Shaping a nanobody against coenzyme PQQ synthesis protein D

This site on coenzyme PQQ synthesis protein D, from Gammaproteobacteria, poses a mixed chemical problem. Its helices, strands and loops set hydrophobic side chains among charged and polar ones, and a binder that covers the former must compensate for any water it strips from the latter.

Target sequence: MNSDTVYQRNRMFRMQFEKAQDCHVLLYPEGMVKLSESAAEILMQFDAPSSVDAVISRLEEKFPGVDLADDVNEFVEVARDKKWLEAC

Starting nanobody sequence: EVQLVESGGGLVKPGGSLRLSCAASGFTLFSSPMAWFRQAPGKEREFVSAIEFIPRKYYADSVKGRFTISRDNAKNSLYLQMNSLRAEDTAVYYCARQNFFGNPKEPDHFDYWGQGTLVTVSS

Folding the sequences together gives this model.
Amino acid sequence: MNSDTVYQRNRMFRMQFEKAQDCHVLLYPEGMVKLSESAAEILMQFDAPSSVDAVISRLEEKFPGVDLADDVNEFVEVARDKKWLEAC
Amino acid sequence: EVQLVESGGGLVKPGGSLRLSCAASGFTLFSSPMAWFRQAPGKEREFVSAIEFIPRKYYADSVKGRFTISRDNAKNSLYLQMNSLRAEDTAVYYCARQNFFGNPKEPDHFDYWGQGTLVTVSS
């Protein structure tokens, strides 16, 4: 896997904010996953298909002074394993 | 290997202040959620405060306005400034970090923990 691969959200997982939980969640047919705001922010960058490098660039522009490359790559590996994201 | 080492605990009178530190090693990234939890004798571990790379800070209702969480990335360190301490703040305080971006208030979402530092608030 490299920086040129494009990823998109898996349609089985719908993200929304749950006021009672004060967090974003991913909803899917068999359950729910609670997210941090950081995880939700990264996942929102994949609302349209994107490469990881483009996501990192957008997040670092939005949050200046934070080096996010390793954290975003680590998150994407987890999200692929959990099927939240898929290559396209 | 990720290691987290807390320090700064001790005995303090009610109304006093302490600053806890958590030195991190074995990685150079502090963008993942980091948190402080505490455990009083005979009680379950409870959330105290957390911080994320989205510059968002979280506090348990019982500590809002008295405790301040901060991070110094150049020193690989997490801090908790505790003011206006009360007897009920007596506990072992733990520093924790997630591998993954889970919910920062859920202890089961944290993969790395320090050994803890004891804070005793007593007359």

All structures and outcomes here are computed predictions, not laboratory measurements. Numbering runs sequentially along each chain rather than by an antibody scheme. Each round makes one mutation in the template, the best binder so far, and is judged against it.

Round 1. Problem: Does changing Phe101 to Pro in CDR3 make a better binder? Solution: No, a worse one is predicted. Neither the starting design nor the variant settles into a reliable pose, so contacts cannot explain the difference. Phe101 stays.

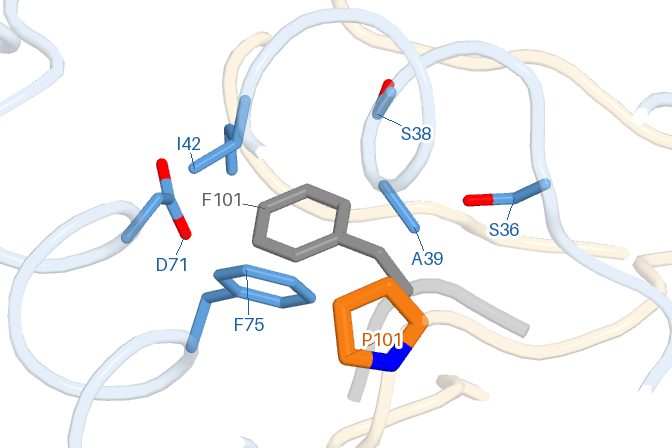
Phe101 to Pro, with the old side chain gray, the new one orange, and target residues Ser36, Ser38, Ala39, Ile42, Asp71 and Phe75 blue. In every panel, a dashed line is a polar contact in that particular model; the discussion ignores those that don't recur across predictions.

Round 2. Problem: Predict the effect of Asn103 to Tyr, in CDR3, on complex formation. Solution: Complex formation is predicted to be favoured. A well-defined pose emerges, with Tyr103 against the target's Cys23 and Lys34 and a hydrogen bond joining its backbone to that of Lys34. The ring probably helps seat the loop along this strand. This variant becomes the template.

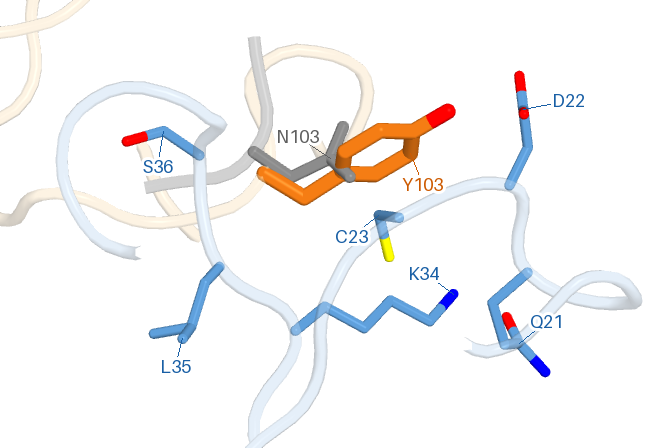
Asn103 to Tyr, with target residues Gln21 through Cys23 and Lys34 through Ser36.

Round 3. Problem: Does the Glu52 to Asp variant, in CDR2, outperform the template? Solution: No, it is predicted to underperform by a wide margin. Glu52 hydrogen-bonds to the target's Ser36 and Ser38 and to the backbone of Glu37 and Ser38. With Asp, the pose becomes uncertain. The charge is unchanged, so the shorter side chain probably cannot reach these partners.

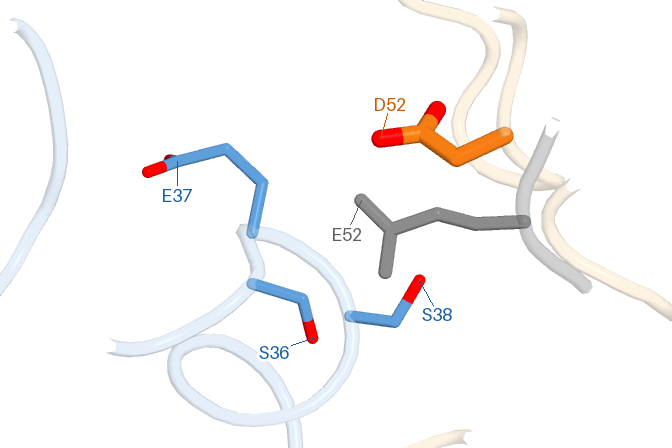
Glu52 to Asp, with target residues Ser36, Glu37 and Ser38.

Round 4. Problem: Classify Glu52 to Met as affinity-enhancing, affinity-reducing or neutral. Solution: Strongly affinity-reducing, by prediction. Again no dependable pose remains. Met has the length but lacks a carboxylate to accept those hydrogen bonds. Together, the two substitutions suggest that reach and polar chemistry both matter. Glu52 stays.

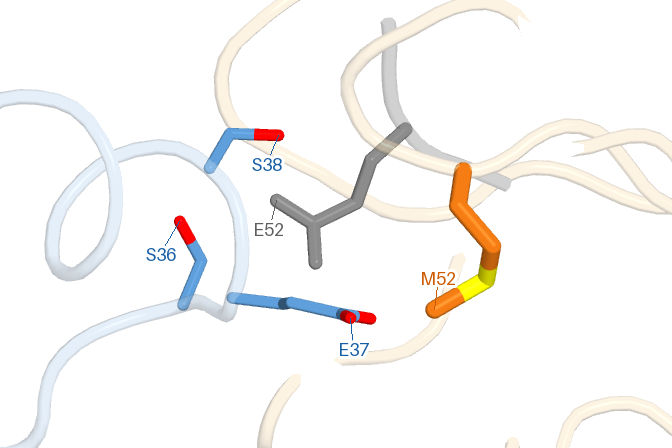
Glu52 to Met, with target residues Ser36, Glu37 and Ser38.

Round 5. Problem: Label Asn99 to Ile, in CDR3, as a gain, a loss or neutral for binding. Solution: A predicted loss. Asn99 only grazes the target's Val78, yet the Ile variant cannot be placed reliably. So slight a contact explains little; Asn may instead support the loop's shape.

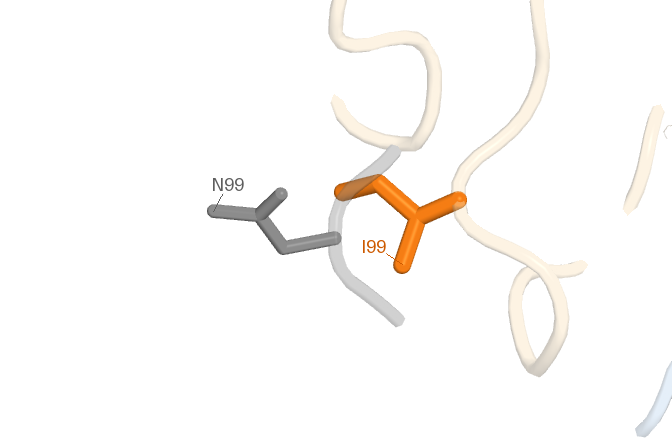
Asn99 to Ile, with no target residue near enough to be drawn.

Round 6. Problem: Does changing Tyr103 to Arg improve the binder? Solution: No, predicted binding is worse. Arg103 lies along the target's Gln21, Asp22 and Cys23, forming a salt bridge with Asp22 and a hydrogen bond to the Gln21 backbone. The pose shifts: the binder's Gly102 takes over the backbone bond to target Lys34, and its Phe101 meets target Trp84. Meanwhile, the binder's Phe100 leaves target Lys82 and Trp84, and its Glu52 loses target Ser36. The new salt bridge apparently does not repay this rearrangement.

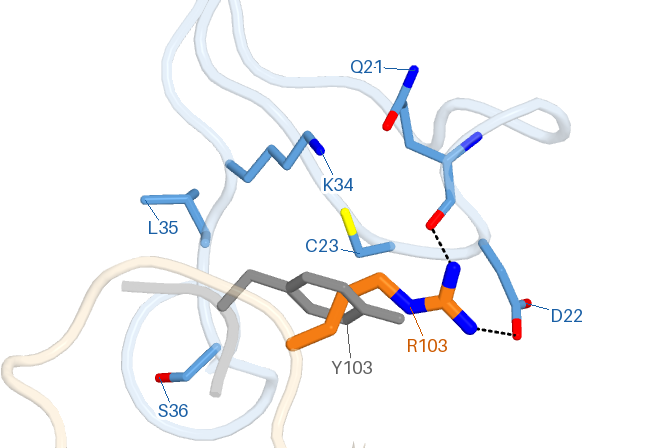
Tyr103 to Arg, with target residues Gln21 through Cys23 and Lys34 through Ser36.

Round 7. Problem: Predict how Pro104 to Thr, in CDR3, affects complex formation. Solution: It is predicted to be disfavoured. Pro104 rests on the target's Ser36, whereas the Thr variant has no clear binding mode. Proline restricts the backbone and may hold neighbouring Tyr103 in position.

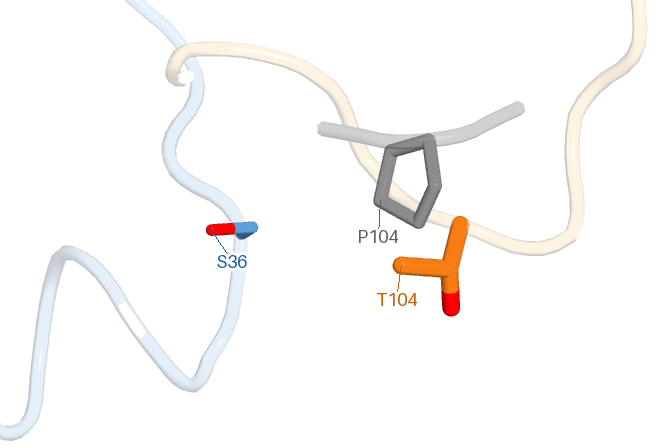
Pro104 to Thr, with target residue Ser36.

Round 8. Problem: Does the Phe30 to Gln variant, in CDR1, outperform the template? Solution: Yes, by a large predicted margin. Phe30 merely brushes the target's Asp71, while Gln30 hydrogen-bonds to it through the binder's backbone. The binder's Phe100 gains contact with target Phe75, and its Tyr103 with target Leu35. Hydrogen bonds from binder Glu52 and Phe101 to target Ser36 are lost, as is the salt bridge from binder Glu106 to target Lys34. Since the new bond uses the backbone, the benefit may come from letting CDR1 settle beside the acidic Asp71. This variant becomes the template.

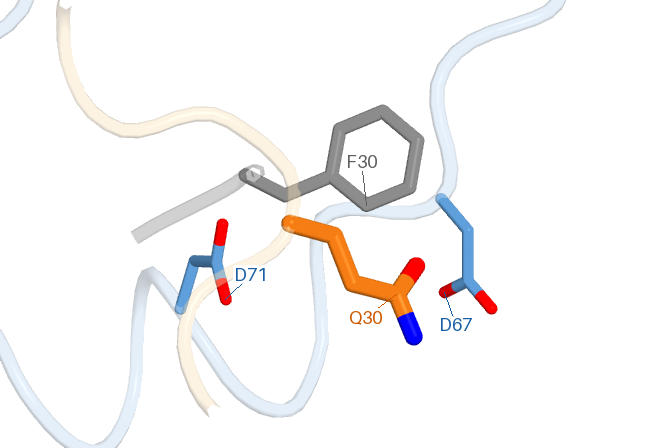
Phe30 to Gln, with target residues Asp67 and Asp71.

Round 9. Problem: Is Pro104 to Gly affinity-enhancing, affinity-reducing or neutral? Solution: It sharply reduces predicted affinity. The pose that holds Pro104 against the target's Ser36 gives way to an uncertain one. Flexible Gly and branched Thr both fall short, which points to a need for proline's constraining ring.

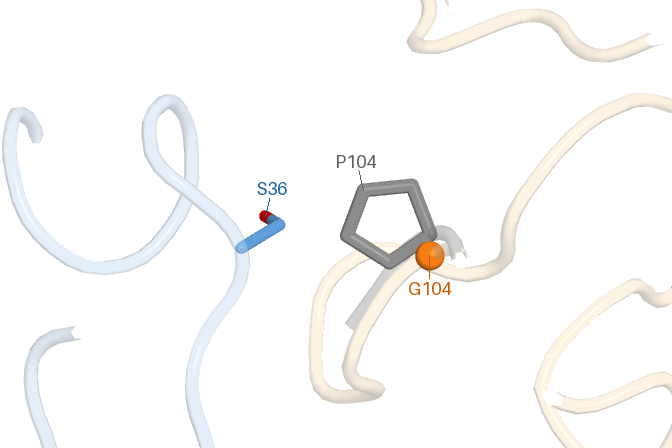
Pro104 to Gly, with target residue Ser36.

Round 10. Problem: Label Phe101 to Thr as a gain, a loss or neutral. Solution: A large predicted loss. Phe101 nestles among the target's Ser38, Ala39, Ile42, Asp71 and Phe75, with its backbone bonded to Ser36. Thr101 instead meets target Val78 and Trp84, which the binder's Phe100 abandons for Ser36 and Asp71. The loop seems to slip out of register without a large ring to anchor it.

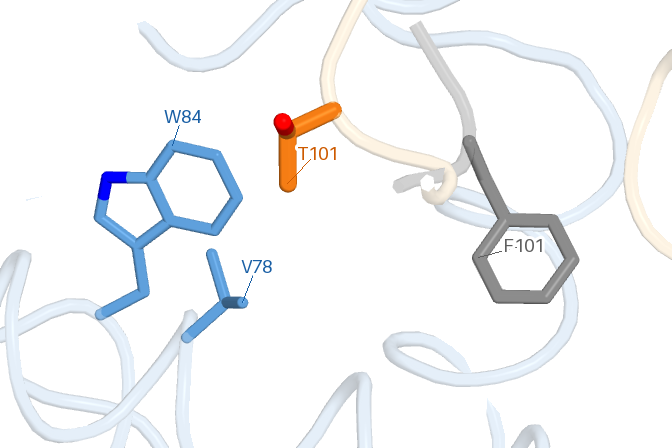
Phe101 to Thr, with the old binder laid onto the new pose beside target residues Val78 and Trp84.

Round 11. Problem: Does changing Pro55 to Ala in CDR2 make a better binder? Solution: No, a far worse one is predicted. Neither residue contacts the target consistently. The binder's Gln30 and Glu52 gain contacts, while its Phe100 loses target Trp84. These changes do not readily explain so large a drop; proline may be stiffening CDR2.

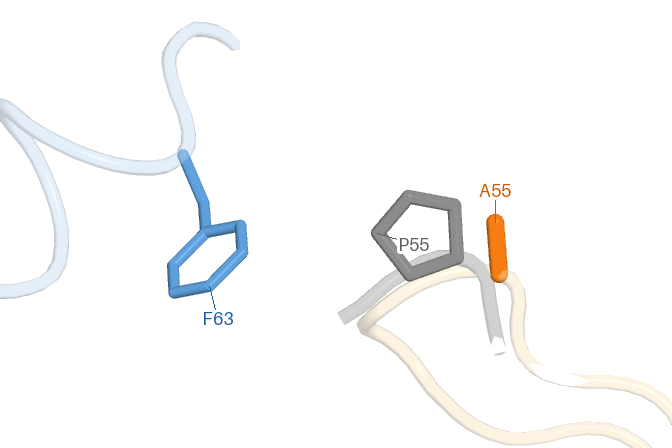
Pro55 to Ala, with target residue Phe63.

Round 12. Problem: Predict the effect of Tyr103 to Thr on complex formation. Solution: It is predicted to be strongly disfavoured. Tyr103 covers the target's Cys23, Lys34 and Leu35, while Thr leaves the pose unresolved. Asn, Arg and Thr all trail Tyr, suggesting that this surface suits a broad aromatic face.

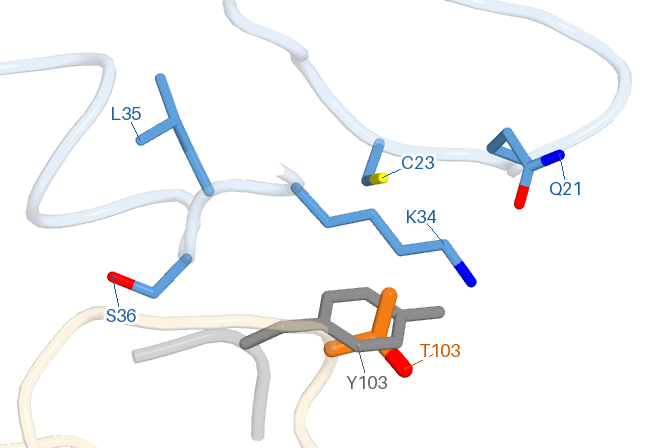
Tyr103 to Thr, with target residues Gln21, Cys23, Lys34, Leu35 and Ser36.

Round 13. Problem: Does the Phe53 to Val variant, in CDR2, outperform the template? Solution: No, its predicted binding falls far behind. Phe53 sits against the target's Ser38, Phe63 and Leu68, and with Val no convincing pose forms. Val is hydrophobic too, but probably too short to span this patch.

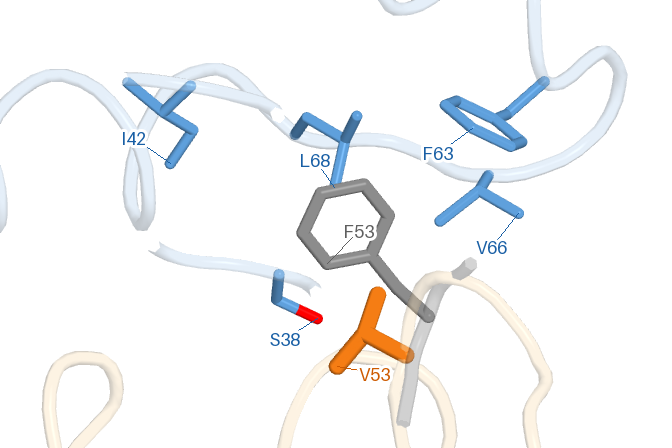
Phe53 to Val, with target residues Ser38, Ile42, Phe63, Val66 and Leu68.

Round 14. Problem: Classify Gly102 to Tyr, in CDR3, as affinity-enhancing, affinity-reducing or neutral. Solution: Affinity-enhancing, as modelled. Gly102 only skims the target's Ser36, whereas Tyr102 presses against Val33 and Trp84 and hydrogen-bonds to Lys82. The binder's Phe101 and Tyr103 regain backbone pairing with target Ser36 and Lys34, while giving up contacts with Ser38 and Leu35, respectively. The salt bridge from binder Glu106 also returns. Tyrosine plausibly fills unused space, offering a ring to nonpolar neighbours and a hydroxyl to the lysine. This variant becomes the template.

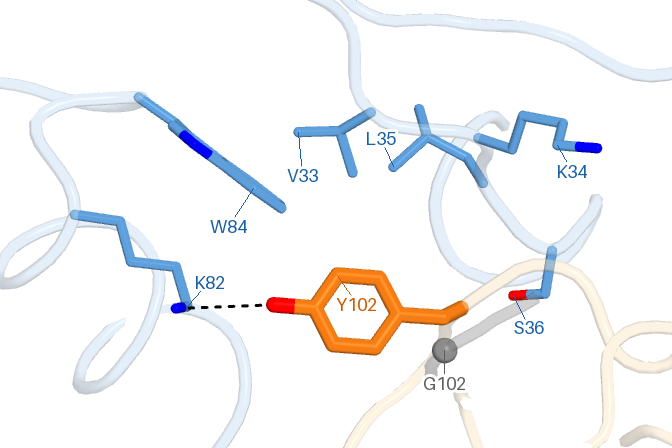
Gly102 to Tyr, with target residues Val33 through Ser36, Lys82 and Trp84.

Round 15. Problem: Label Phe100 to Pro, in CDR3, as a gain, a loss or neutral. Solution: A large predicted loss. Phe100 lies against the target's Phe75, Val78 and Trp84. Pro100 trades these for a backbone hydrogen bond to target Ser36, while the binder's Phe101 loses one. Giving up that hydrophobic cluster is the likely cost.

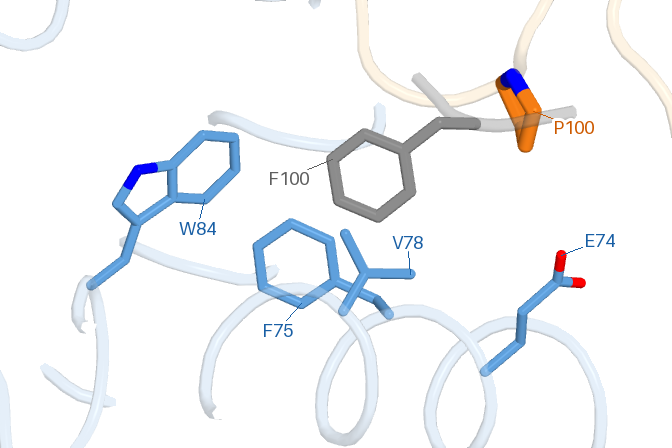
Phe100 to Pro, with target residues Glu74, Phe75, Val78 and Trp84.

Round 16. Problem: With Tyr102 now in the template, does Phe53 to Val make a better binder? Solution: No, it is again predicted to be far worse. Phe53 fits against the target's Ser38, Ile42 and Leu68, while Val53 makes only glancing contact with Ser38, Val66, Leu68 and Asp71. The binder's Phe100 moves from target Val78 to Ser38 and Ile42, perhaps filling the vacancy, and CDR1 loses contacts with target Asp71 and Glu74. Phe53 stays.

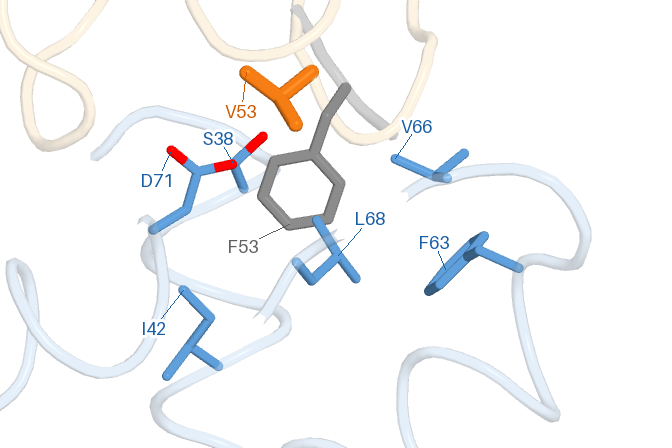
Phe53 to Val, with target residues Ser38, Ile42, Phe63, Val66, Leu68 and Asp71.

The best design is the template from round 14, which carries Phe30 to Gln, Gly102 to Tyr and Asn103 to Tyr. It is predicted to bind far better than the starting nanobody, with a confidently modelled interface.

Final sequence: EVQLVESGGGLVKPGGSLRLSCAASGFTLQSSPMAWFRQAPGKEREFVSAIEFIPRKYYADSVKGRFTISRDNAKNSLYLQMNSLRAEDTAVYYCARQNFFYYPKEPDHFDYWGQGTLVTVSS

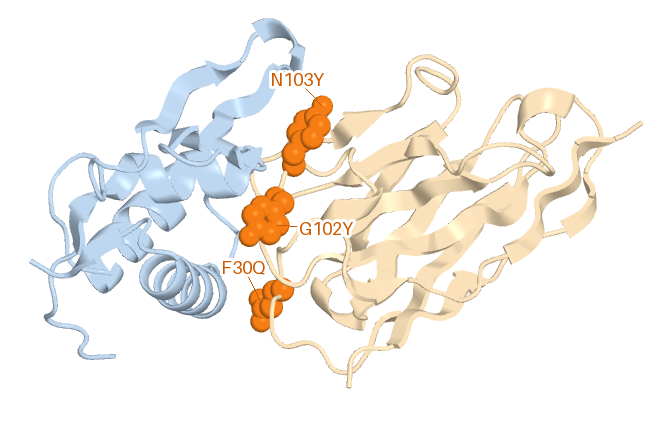
The final complex, with the target pale blue, the binder pale orange and the side chains that differ from the start as orange spheres.

The predictions favour a run of aromatic residues in CDR3. The binder's Phe100 covers target Phe75, Val78 and Trp84, and its Phe101 meets Ala39 and Phe75. Its Tyr102 reaches Val33, Lys82 and Trp84, and its Tyr103 lies on Cys23 and Lys34. The loop's backbone pairs with target Lys34 and Ser36.

In CDR2, they favour a long carboxylate at position 52 for the target's Ser36 to Ser38 segment, and a large hydrophobic ring at 53. In CDR1, Gln is preferred to Phe at 30, beside target Asp71. The binder's Pro55, Asn99 and Pro104 appear worth keeping, possibly for loop shape. The predictions argue against shrinking the aromatic anchors, shortening or neutralising Glu52, replacing those prolines, or gaining a salt bridge at the expense of the surrounding fit.